Interviewer: The target is a serine protease from an unclassified Streptomyces, and the sequence shown may be only one domain of it.

Target: MLGMAGAASASEATDADRTAQVVESATGTGAVARAPGKGVSVPPSAAGAVKARTADGGSVSIGLPQTKNVPGAKAGRGTTVYPGAAPSTDLAVQATPEGGVRALAVLKDKTAPREQRYAIGLPDGTRLVKAGTGAVAAVGRDGKVLGAFAAPWAKGADGRELPTDYRIEGNVLVQSVQTTGSTAFPVVADPWYDPPRGKAGTPSSASPARARTGRSTELRAEPWPALRPSAPEP

Starting nanobody, numbered straight along the chain: EVQLVESGGGLVQPGGSLRLSCTASGMILEVLQTGWYRQAPGNQRELAATIIFDGKLFYADSVKGRFTISRDKNTVYLQMNSLKPEDTAVYYCHLAALDPSHYLIEYWGQGTQVTVSS

The two are predicted to dock like this:
């Protein structure tokens, strides 16, 4: 009993470091904020909720799909890891430099749950609405988009994207991830919440980041026209 | 770079009409909301009319029945009828969209002046 205390501590730190490496490889290390911005909080343990701002000055809360209230461990470039917080699953949270958050599930093997359920707290009168790309917007009572969850994504350990989708059940955002016998585990999946960013009156100052020319195919979700890129397909 | 270019503002007498247009350009993954805000001198910017990606329209109470928002391709329009001096403001085109990096960005035009005066 007594001689194992140091080994257990080292093993827990190693597990969090491994999970952070997996997550940051999948999400990219440049997207991780060193410290959360104002109005963003990362829960100290898995049963807590991630909080971020909405555009109306309120907040959104994102409950993690935990079944075990594991303490958070900071690892990597600022990822908070909740090792083993769900069956065959580590959970993680990243704050982004621009005031958004990612709530990540690391599915360790095929026995991990195929659905991840995130309980969402919203300002009164706010509803979740799913867009054509699979993004989910939080729309306030006056019709203002207060924030959004980007289209869901999931990646296997081989870097291949996996089929995934959101379903809205009341105030619960449910992410499904389709795996097969050939899926390379661990699988990383996340909701990525952002409040709107931008400045009044100056659209050129709202550009957040590096130009991306990859998948710039116009996504024509009915009924919205998408803007066409000026450059041809790469 | 995403850019919004407004046109159609000007001076009009009370009871008159104006049609604003806003053409968007640049790379966007998905538009979640587009519309018009306005700002009168000394006031905060306020929503006038907006279209949500699910087809719902929202109007400020002060313009309901007189303004009509519509969209055709990458251009959004605001038809303003029965204009009142209280409608005098700078009107800003607004877009809330996901950029290719998955960020939710608000984009604003430079503004077009609408003046309703006899």
């Amino acid at each position: 009993m007594l001689g194992m205390a140091g080994a257990a501590s080292a093993s827990e730190a190693t597990d969090a470091d491994r999970t952070a490496q997996v997550v940051e490889s999948a999400t990219g290390t440049g997207a991780v904020a060193r410290a959360p911005g104002k109005g963003v909080s990362v829960p100290p343990s898995a049963a807590g909720a991630v909080k971020a701002r909405t555009a109306d000055g309120g907040s959104v809360s994102i409950g993690l799909p935990q079944t075990k209230n594991v303490p958070g461990a900071k690892a990597g470039r600022g990822t908070t890891v909740y090792p083993g917080a769900a069956p065959s699953t580590d959970l993680a949270v990243q704050a982004t430099p621009e005031g958004g958050v990612r709530a990540l599930a690391v599915l360790k093997d095929k026995t991990a749950p195929r659905e991840q359920r995130y309980a969402i707290g919203l300002p009164d009168g706010t509803r979740l609405v799913k867009a054509g790309t699979g993004a989910v917007a939080a729309v306030g009572r006056d019709g203002k988009v207060l924030g959004a969850f980007a289209a869901p994504w999931a990646k296997g350990a081989d870097g291949r994207e996996l089929p995934t989708d959101y379903r809205i059940e009341g105030n619960v955002l449910v992410q499904s991830v389709q795996t097969t016998g050939s899926t390379a585990f661990p699988v990383v999946a996340d909701p990525w919440y952002d409040p709107p960013r931008g400045k009044a009156g100056t659209p050129s100052s709202a550009s957040p980041a590096r130009a991306r020319t990859g998948r710039s195919t116009e996504l024509r979700a009915e009924p919205w026209p998408a803007l066409r890129p000026s450059a041809p397909e790469p | 770079e995403v850019q919004l270019v407004e046109s159609g503002g000007g001076l009009v007498q009370p009871g008159g009409s104006l049609r604003l247009s806003c053409t968007a350009s640049g790379m966007i993954l998905e538009v979640l909301q587009t519309g018009w805000y306005r700002q009168a001198p000394g006031n905060q910017r306020e929503l006038a009319a907006t279209i949500i990606f699910d087809g719902k329209l929202f109007y400020a109470d002060s313009v309901k029945g007189r303004f009509t928002i519509s969209r055709d391709k990458n251009t959004v329009y605001l038809q303003m009828n029965s204009l009142k001096p209280e409608d005098t403001a700078v009107y800003y085109c607004h877009l809330a969209a996901l950029d290719p990096s998955h960020y939710l960005i608000e984009y604003w035009g430079q503004g077009t002046q609408v003046t309703v005066s006899s």

None of the binders discussed here has been made or tested; structures and effects on binding alike are computed. The first mutant carries two replacements: phenylalanine in place of Gly26, in CDR1, and asparagine in place of Leu98, in CDR3. How does it fare?

Designer: It is predicted to weaken binding, so the starting design stays the best design so far. Neither new side chain explains this directly: residue 26 has no steady target contact before or after, and residue 98 only grazes the target's Ala135 either way. The losses are elsewhere. The binder's Glu30 no longer hydrogen-bonds to the backbone of the target's Gly132 and Thr133, and its Asp54 loses a salt bridge with the target's Arg127. Which replacement is responsible stays open.

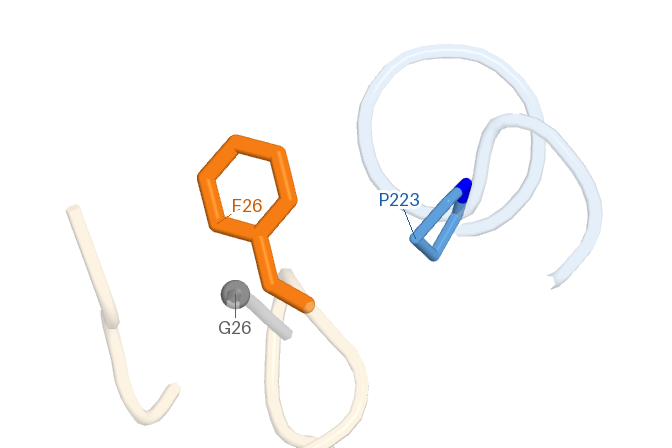
Phenylalanine in place of the binder's Gly26 (orange; old side chain gray), with the target's Pro223 in blue and the old binder laid onto the new pose. These views use one predicted model apiece and draw its polar contacts as dashes; the text goes by what most predictions agree on, which may be fewer bonds.

Interviewer: Next, two replacements in CDR3: proline in place of Leu98 and phenylalanine in place of Tyr103.

Designer: That mutant is predicted to weaken binding greatly, and it is dropped. Pro98 loses the light touch on the target's Ala135. Tyr103 packs against the target's Trp192 and Arg197, whereas Phe103 packs against Asp194 instead. The neighbouring Leu104 also gives up its packing on the target's Ala148. New packing by Met27 on Ser216 evidently doesn't compensate. The two replacements can't be separated from this mutant alone.

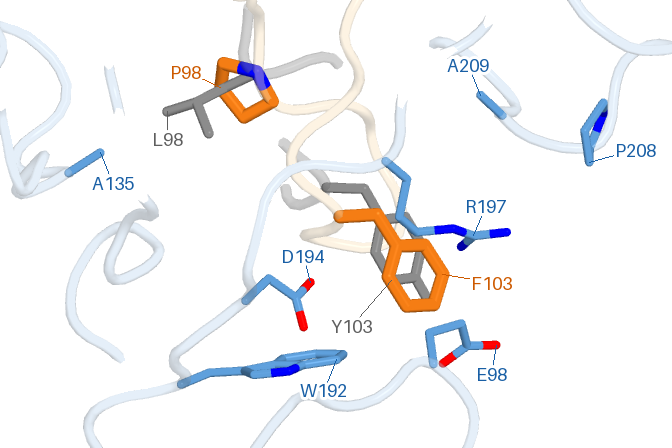
Proline in place of Leu98 and phenylalanine in place of Tyr103, near the target's Ala135, Trp192, Asp194 and Arg197.

Interviewer: What does lysine do in place of Leu32, in CDR1?

Designer: It is predicted to weaken binding severely, so Leu32 stays. Leu32 makes light contact with the target's Ala131, Ala137, Val145 and Ala148, all nonpolar side chains. The model does not settle on a reliable position for Lys32. A likely reason is that a positive charge finds no suitable partner in such greasy surroundings.

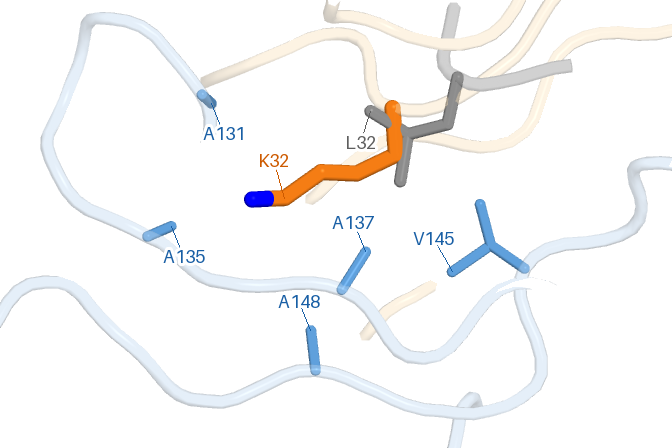
Lysine in place of Leu32, beside the target's Ala131, Ala135, Ala137, Val145 and Ala148.

Interviewer: Now phenylalanine in place of Tyr103, this time alone.

Designer: Binding is predicted to stay about the same, and the best design so far is unchanged. Phe103 keeps the packing on the target's Trp192 and Arg197, so the aromatic ring probably matters more here than the hydroxyl. It also suggests that Pro98, alone or in combination, is behind the earlier double mutant's large loss.

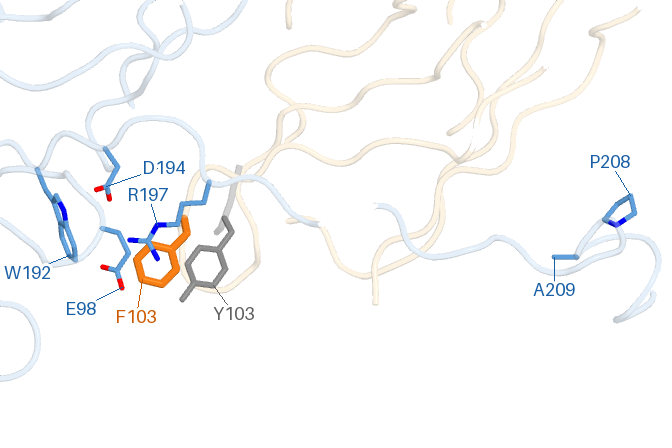
Phenylalanine in place of Tyr103, with the target's Trp192, Asp194 and Arg197 among the residues drawn.

Interviewer: Back to CDR1: tryptophan in place of Leu32?

Designer: This mutant, too, is predicted to weaken binding by a wide margin, and it isn't kept. Trp32 actually packs more firmly than leucine, against the target's Ala135 and Ala148. But Glu30, two residues away, loses its hydrogen bonds to the backbone of Gly132 and Thr133 and to the Thr133 side chain. The bulk of tryptophan may be too much for this spot.

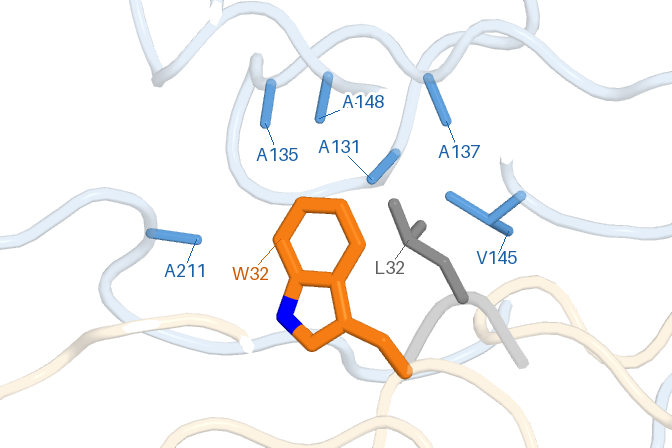
Tryptophan in place of Leu32, with the target's Ala131, Ala135, Ala137, Val145, Ala148 and Ala211.

Interviewer: And phenylalanine in place of Leu32, together with serine in place of Phe58, in CDR2?

Designer: The pair is predicted to weaken binding greatly, leaving the best design so far in place. Phe32 packs on four target alanines: 131, 135, 137 and 148. Ser58 swaps packing on the target's Asp142 and Gly143 for a hydrogen bond to the backbone of Asp142. Leu57 gains packing on Ser230, while Glu30 loses its bond to the backbone of Thr133. Losing the aromatic ring at 58 and adding bulk at 32 could each contribute; the mutant doesn't tell them apart.

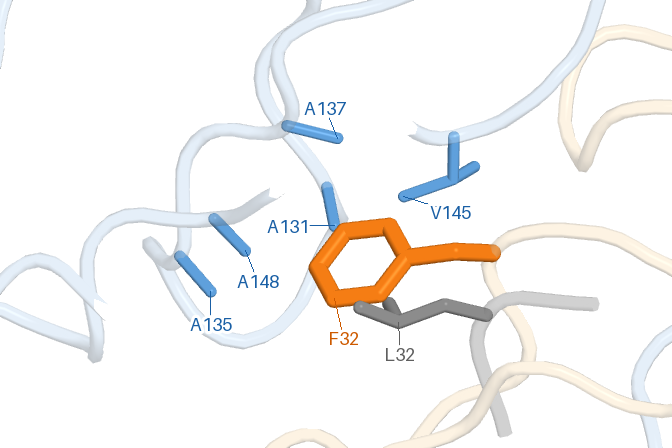
Phenylalanine in place of Leu32, beside the target's Ala131, Ala135, Ala137, Val145 and Ala148.

Interviewer: The next mutant has methionine in place of Glu30, in CDR1, and tryptophan in place of Tyr103.

Designer: It is predicted to weaken binding heavily, and neither replacement is carried forward. Met30 still packs on the target's Ala131 and Thr133, but all of Glu30's hydrogen bonds to Gly132 and Thr133 are gone. Trp103 meanwhile packs more widely, on the target's Glu98, Trp192, Asp194 and Arg197. The lost polar contacts at 30 are the likelier cause, though Trp103 isn't cleared.

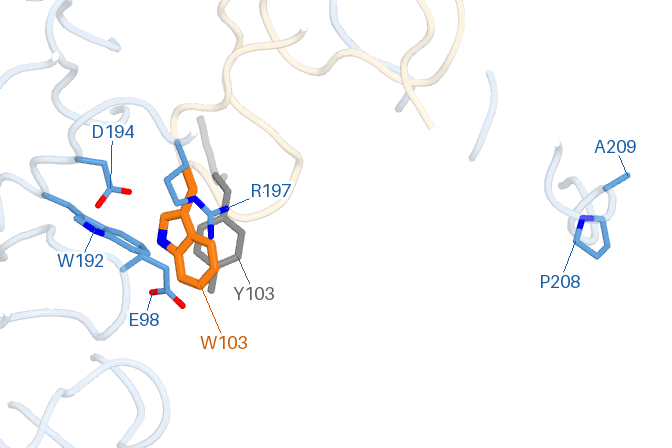
Tryptophan in place of Tyr103, with the target's Glu98, Trp192, Asp194 and Arg197 among the residues drawn.

Interviewer: What about histidine in place of Tyr103?

Designer: No real change in binding is predicted, so Tyr103 remains. His103 keeps the packing on the target's Trp192 and Arg197 and adds hydrogen bonds to Asp194 and Arg197. The contacts don't show why those additions bring no benefit.

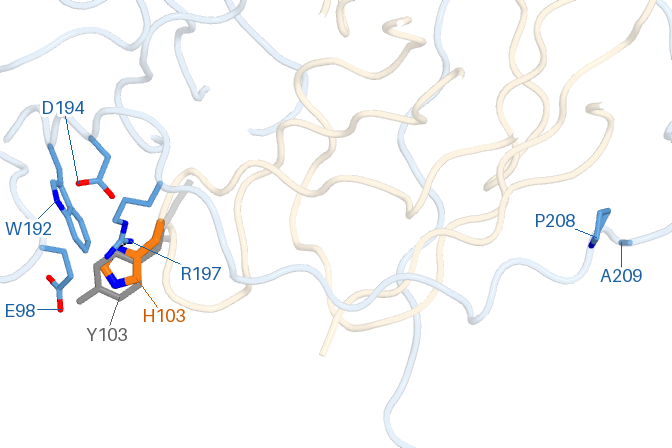
Histidine in place of Tyr103, near the target's Trp192, Asp194 and Arg197.

Interviewer: Isoleucine in place of Leu98?

Designer: Binding is predicted to be about level with the best design so far, which is kept. Ile98 grazes the target's Ala135 just as Leu98 does. The two side chains are both nonpolar and similar in size, which probably makes them interchangeable here.

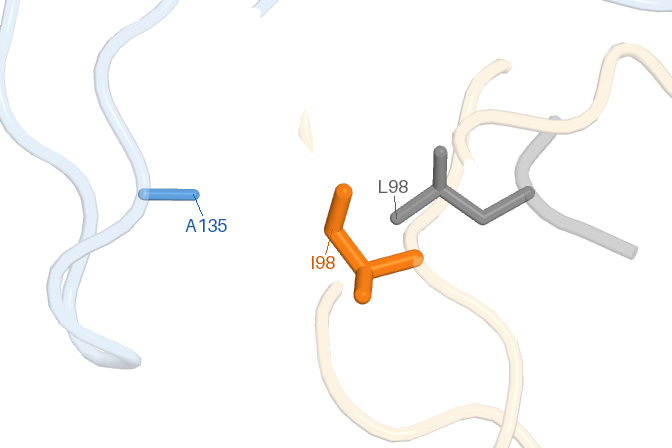
Isoleucine in place of Leu98, beside the target's Ala135.

Interviewer: Then leucine in place of Asp54, in CDR2.

Designer: This replacement is predicted to weaken binding, and Asp54 is retained. Asp54 forms a salt bridge with the target's Arg127; Leu54 only brushes Val129. Tyr107 picks up packing on the target's Ala200, but that doesn't make up the difference. An uncharged side chain cannot pair with the arginine's positive charge, which is the probable reason.

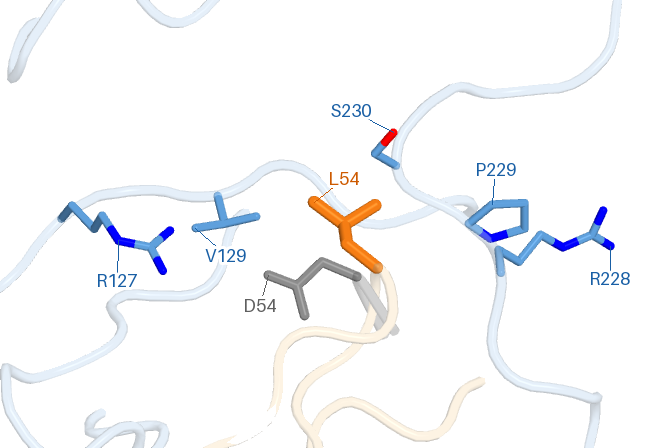
Leucine in place of Asp54, with the target's Arg127, Val129, Arg228, Pro229 and Ser230.

Interviewer: How does serine do in place of His102, in CDR3?

Designer: It is predicted to strengthen binding, and this mutant becomes the best design so far. His102 barely reaches the target's Ala150, while Ser102 packs on Trp192. The smaller side chain may let the loop sit better against the target, though one changed contact is thin evidence.

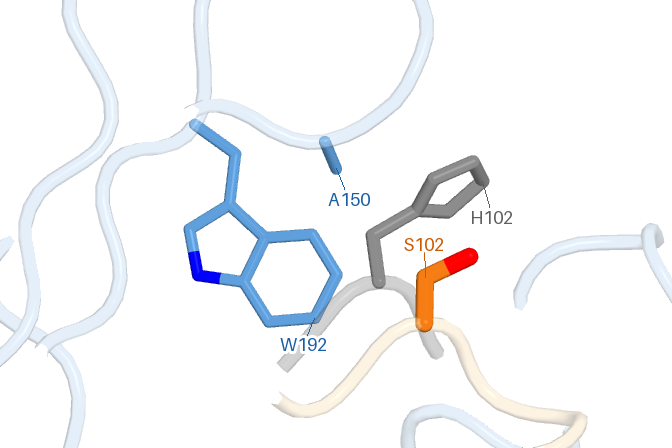
Serine in place of His102, with the target's Ala150 and Trp192.

Interviewer: Building on Ser102, tyrosine goes in place of both Phe53, in CDR2, and Ile105, in CDR3.

Designer: Together they are predicted to strengthen binding, and both are carried forward. Tyr53 narrows its packing to the target's Ala131, giving up Val129, Lys130 and Ala137, but gains a hydrogen bond to the backbone of Gly132. Tyr105 keeps Ile105's packing on Arg197 and Lys199. Elsewhere, Leu29 now packs on Thr133 and Ala96 on Val145, while Leu104 loses a backbone hydrogen bond to Asp194. The credit can't be divided between the two.

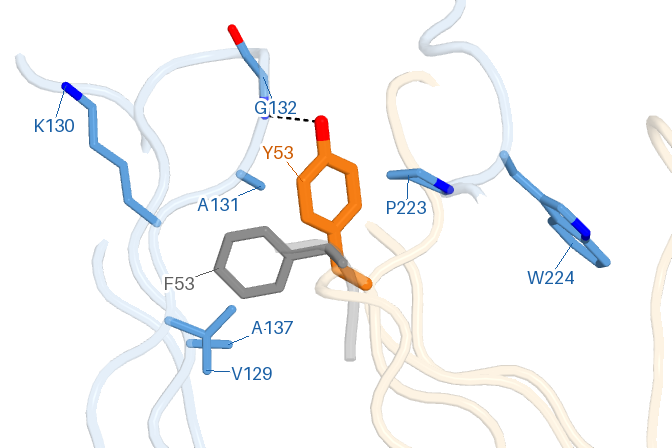
Tyrosine in place of Phe53, with the target's Val129, Lys130, Ala131, Gly132, Ala137, Pro223 and Trp224.

Interviewer: Now valine in place of the new Tyr53, along with valine in place of Ala96, in CDR3.

Designer: This pair is predicted to strengthen binding further and becomes the best design so far. Val53 keeps the packing on the target's Ala131 but loses the hydrogen bond to Gly132. Val96 holds on to Val145 and adds Pro196, although Glu106 stops packing on that same proline. The extra nonpolar bulk at 96 may help, but the pair was not split.

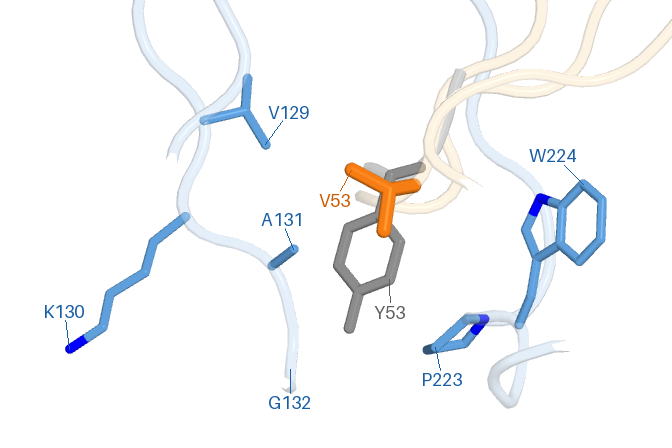
Valine in place of Tyr53, with the target's Val129, Lys130, Ala131, Gly132, Pro223 and Trp224.

Interviewer: Two more in CDR2: lysine in place of Thr50 and aspartate in place of Ile52.

Designer: That mutant is predicted to weaken binding drastically, and it is set aside. Lys50 gains a hydrogen bond to the backbone of the target's Gly143. Ile52, however, packs on Val139 and Gly143, and Asp52 merely skims them and Arg127. Glu30 also loses its packing on Ala131 and Gly132 and its bond to the Gly132 backbone. A charged side chain probably suits the space beside Val139 poorly, but Lys50 may share the blame.

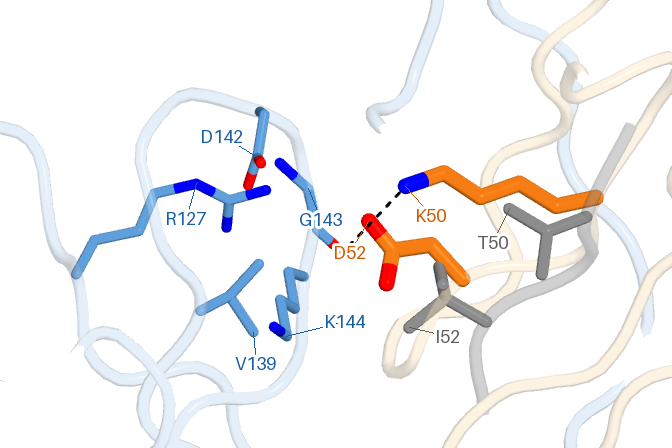
Lysine in place of Thr50 and aspartate in place of Ile52, with the target's Arg127, Val139, Asp142, Gly143 and Lys144.

Interviewer: Arginine in place of Lys56 and tyrosine in place of Phe58, both in CDR2?

Designer: Binding is predicted to hold about steady, so neither is adopted. Arg56, like Lys56, packs on the target's Arg127 despite carrying the same charge. Tyr58 keeps the packing on Asp142 and Gly143 and adds a hydrogen bond to Arg127. That bond brings no visible gain, perhaps because the like charges remain close.

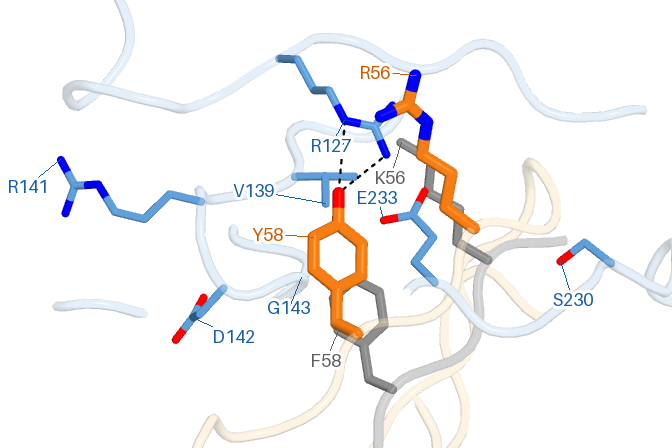
Arginine in place of Lys56 and tyrosine in place of Phe58, with the target's Arg127, Asp142 and Gly143 among the residues drawn.

Interviewer: And glutamine in place of Lys56?

Designer: Again, little difference in binding is predicted, and Lys56 stays. Gln56 removes the like charge and hydrogen-bonds to the target's Arg127, but gives up the packing on it. Those changes may roughly cancel.

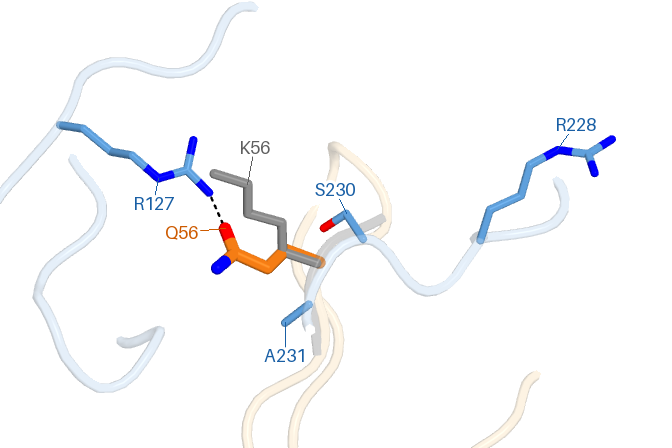
Glutamine in place of Lys56, with the target's Arg127, Arg228, Ser230 and Ala231 and the old binder laid onto the new pose.

Interviewer: Alanine in place of Leu57, with tyrosine in place of Phe58?

Designer: This mutant is predicted to bind about as well as the best design so far, which stands. Residue 57 has no steady target contact before or after. Tyr58 again adds a hydrogen bond to Arg127, and Tyr105 gains one to Arg197. Against that, Lys56 loses its packing on Arg127 and Arg71 its packing on Leu227, so gains and losses may offset.

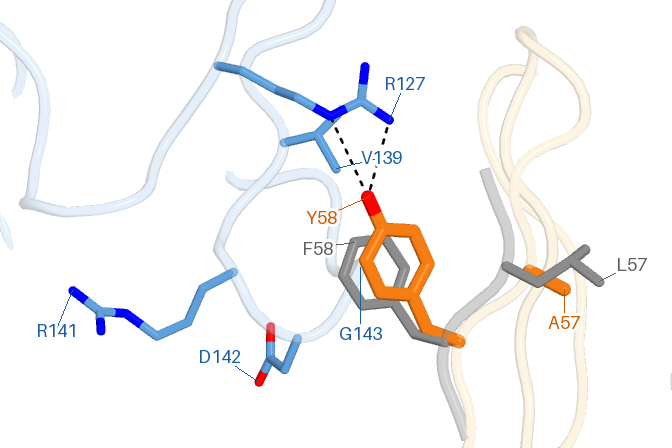
Alanine in place of Leu57 and tyrosine in place of Phe58, with the target's Arg127, Val139, Arg141, Asp142 and Gly143 and the old binder laid onto the new pose.

Interviewer: Which design finishes on top?

Designer: The one with Val53, Val96, Ser102 and Tyr105. It is predicted to strengthen binding greatly over the starting design.

Final design: EVQLVESGGGLVQPGGSLRLSCTASGMILEVLQTGWYRQAPGNQRELAATIIVDGKLFYADSVKGRFTISRDKNTVYLQMNSLKPEDTAVYYCHLVALDPSSYLYEYWGQGTQVTVSS

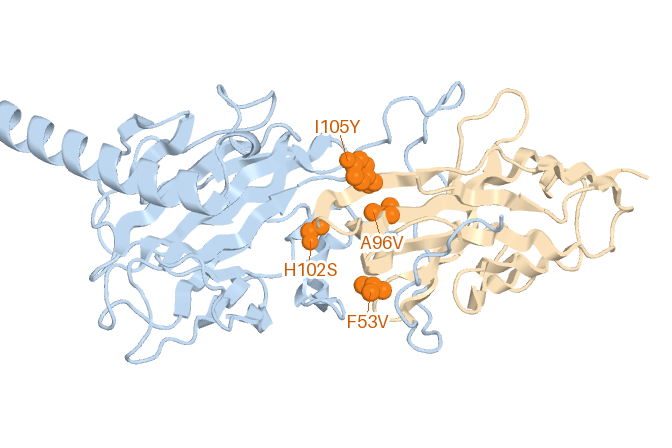
The whole final complex, with the target in pale blue, the binder in pale orange and the side chains that differ from the start as orange spheres.

Interviewer: So what does this target want from a binder?

Designer: The predictions favor an acid at 54 to pair with the target's Arg127, and they point, less cleanly, to keeping Glu30 for its hydrogen bonds to Gly132 and Thr133. Position 32 favors leucine: lysine and tryptophan each do badly alone, and phenylalanine does badly alongside Ser58. Position 52 appears to want a nonpolar side chain against Val139, though Asp52 was tried only with Lys50.

In CDR3, an aromatic ring at 103 suits Trp192 and Arg197; tyrosine, phenylalanine and histidine come out alike, while tryptophan is unproven. Leucine or isoleucine serves at 98, and proline there is best avoided. Small Ser102 is favored on its own evidence. Val96, Val53 and Tyr105 are favored only as parts of pairs.

Positions 56 and 58 are more forgiving: lysine or glutamine works at 56, and phenylalanine or tyrosine at 58. The broader caution is that an added contact is no guarantee: several mutants gain hydrogen bonds or packing without any predicted benefit.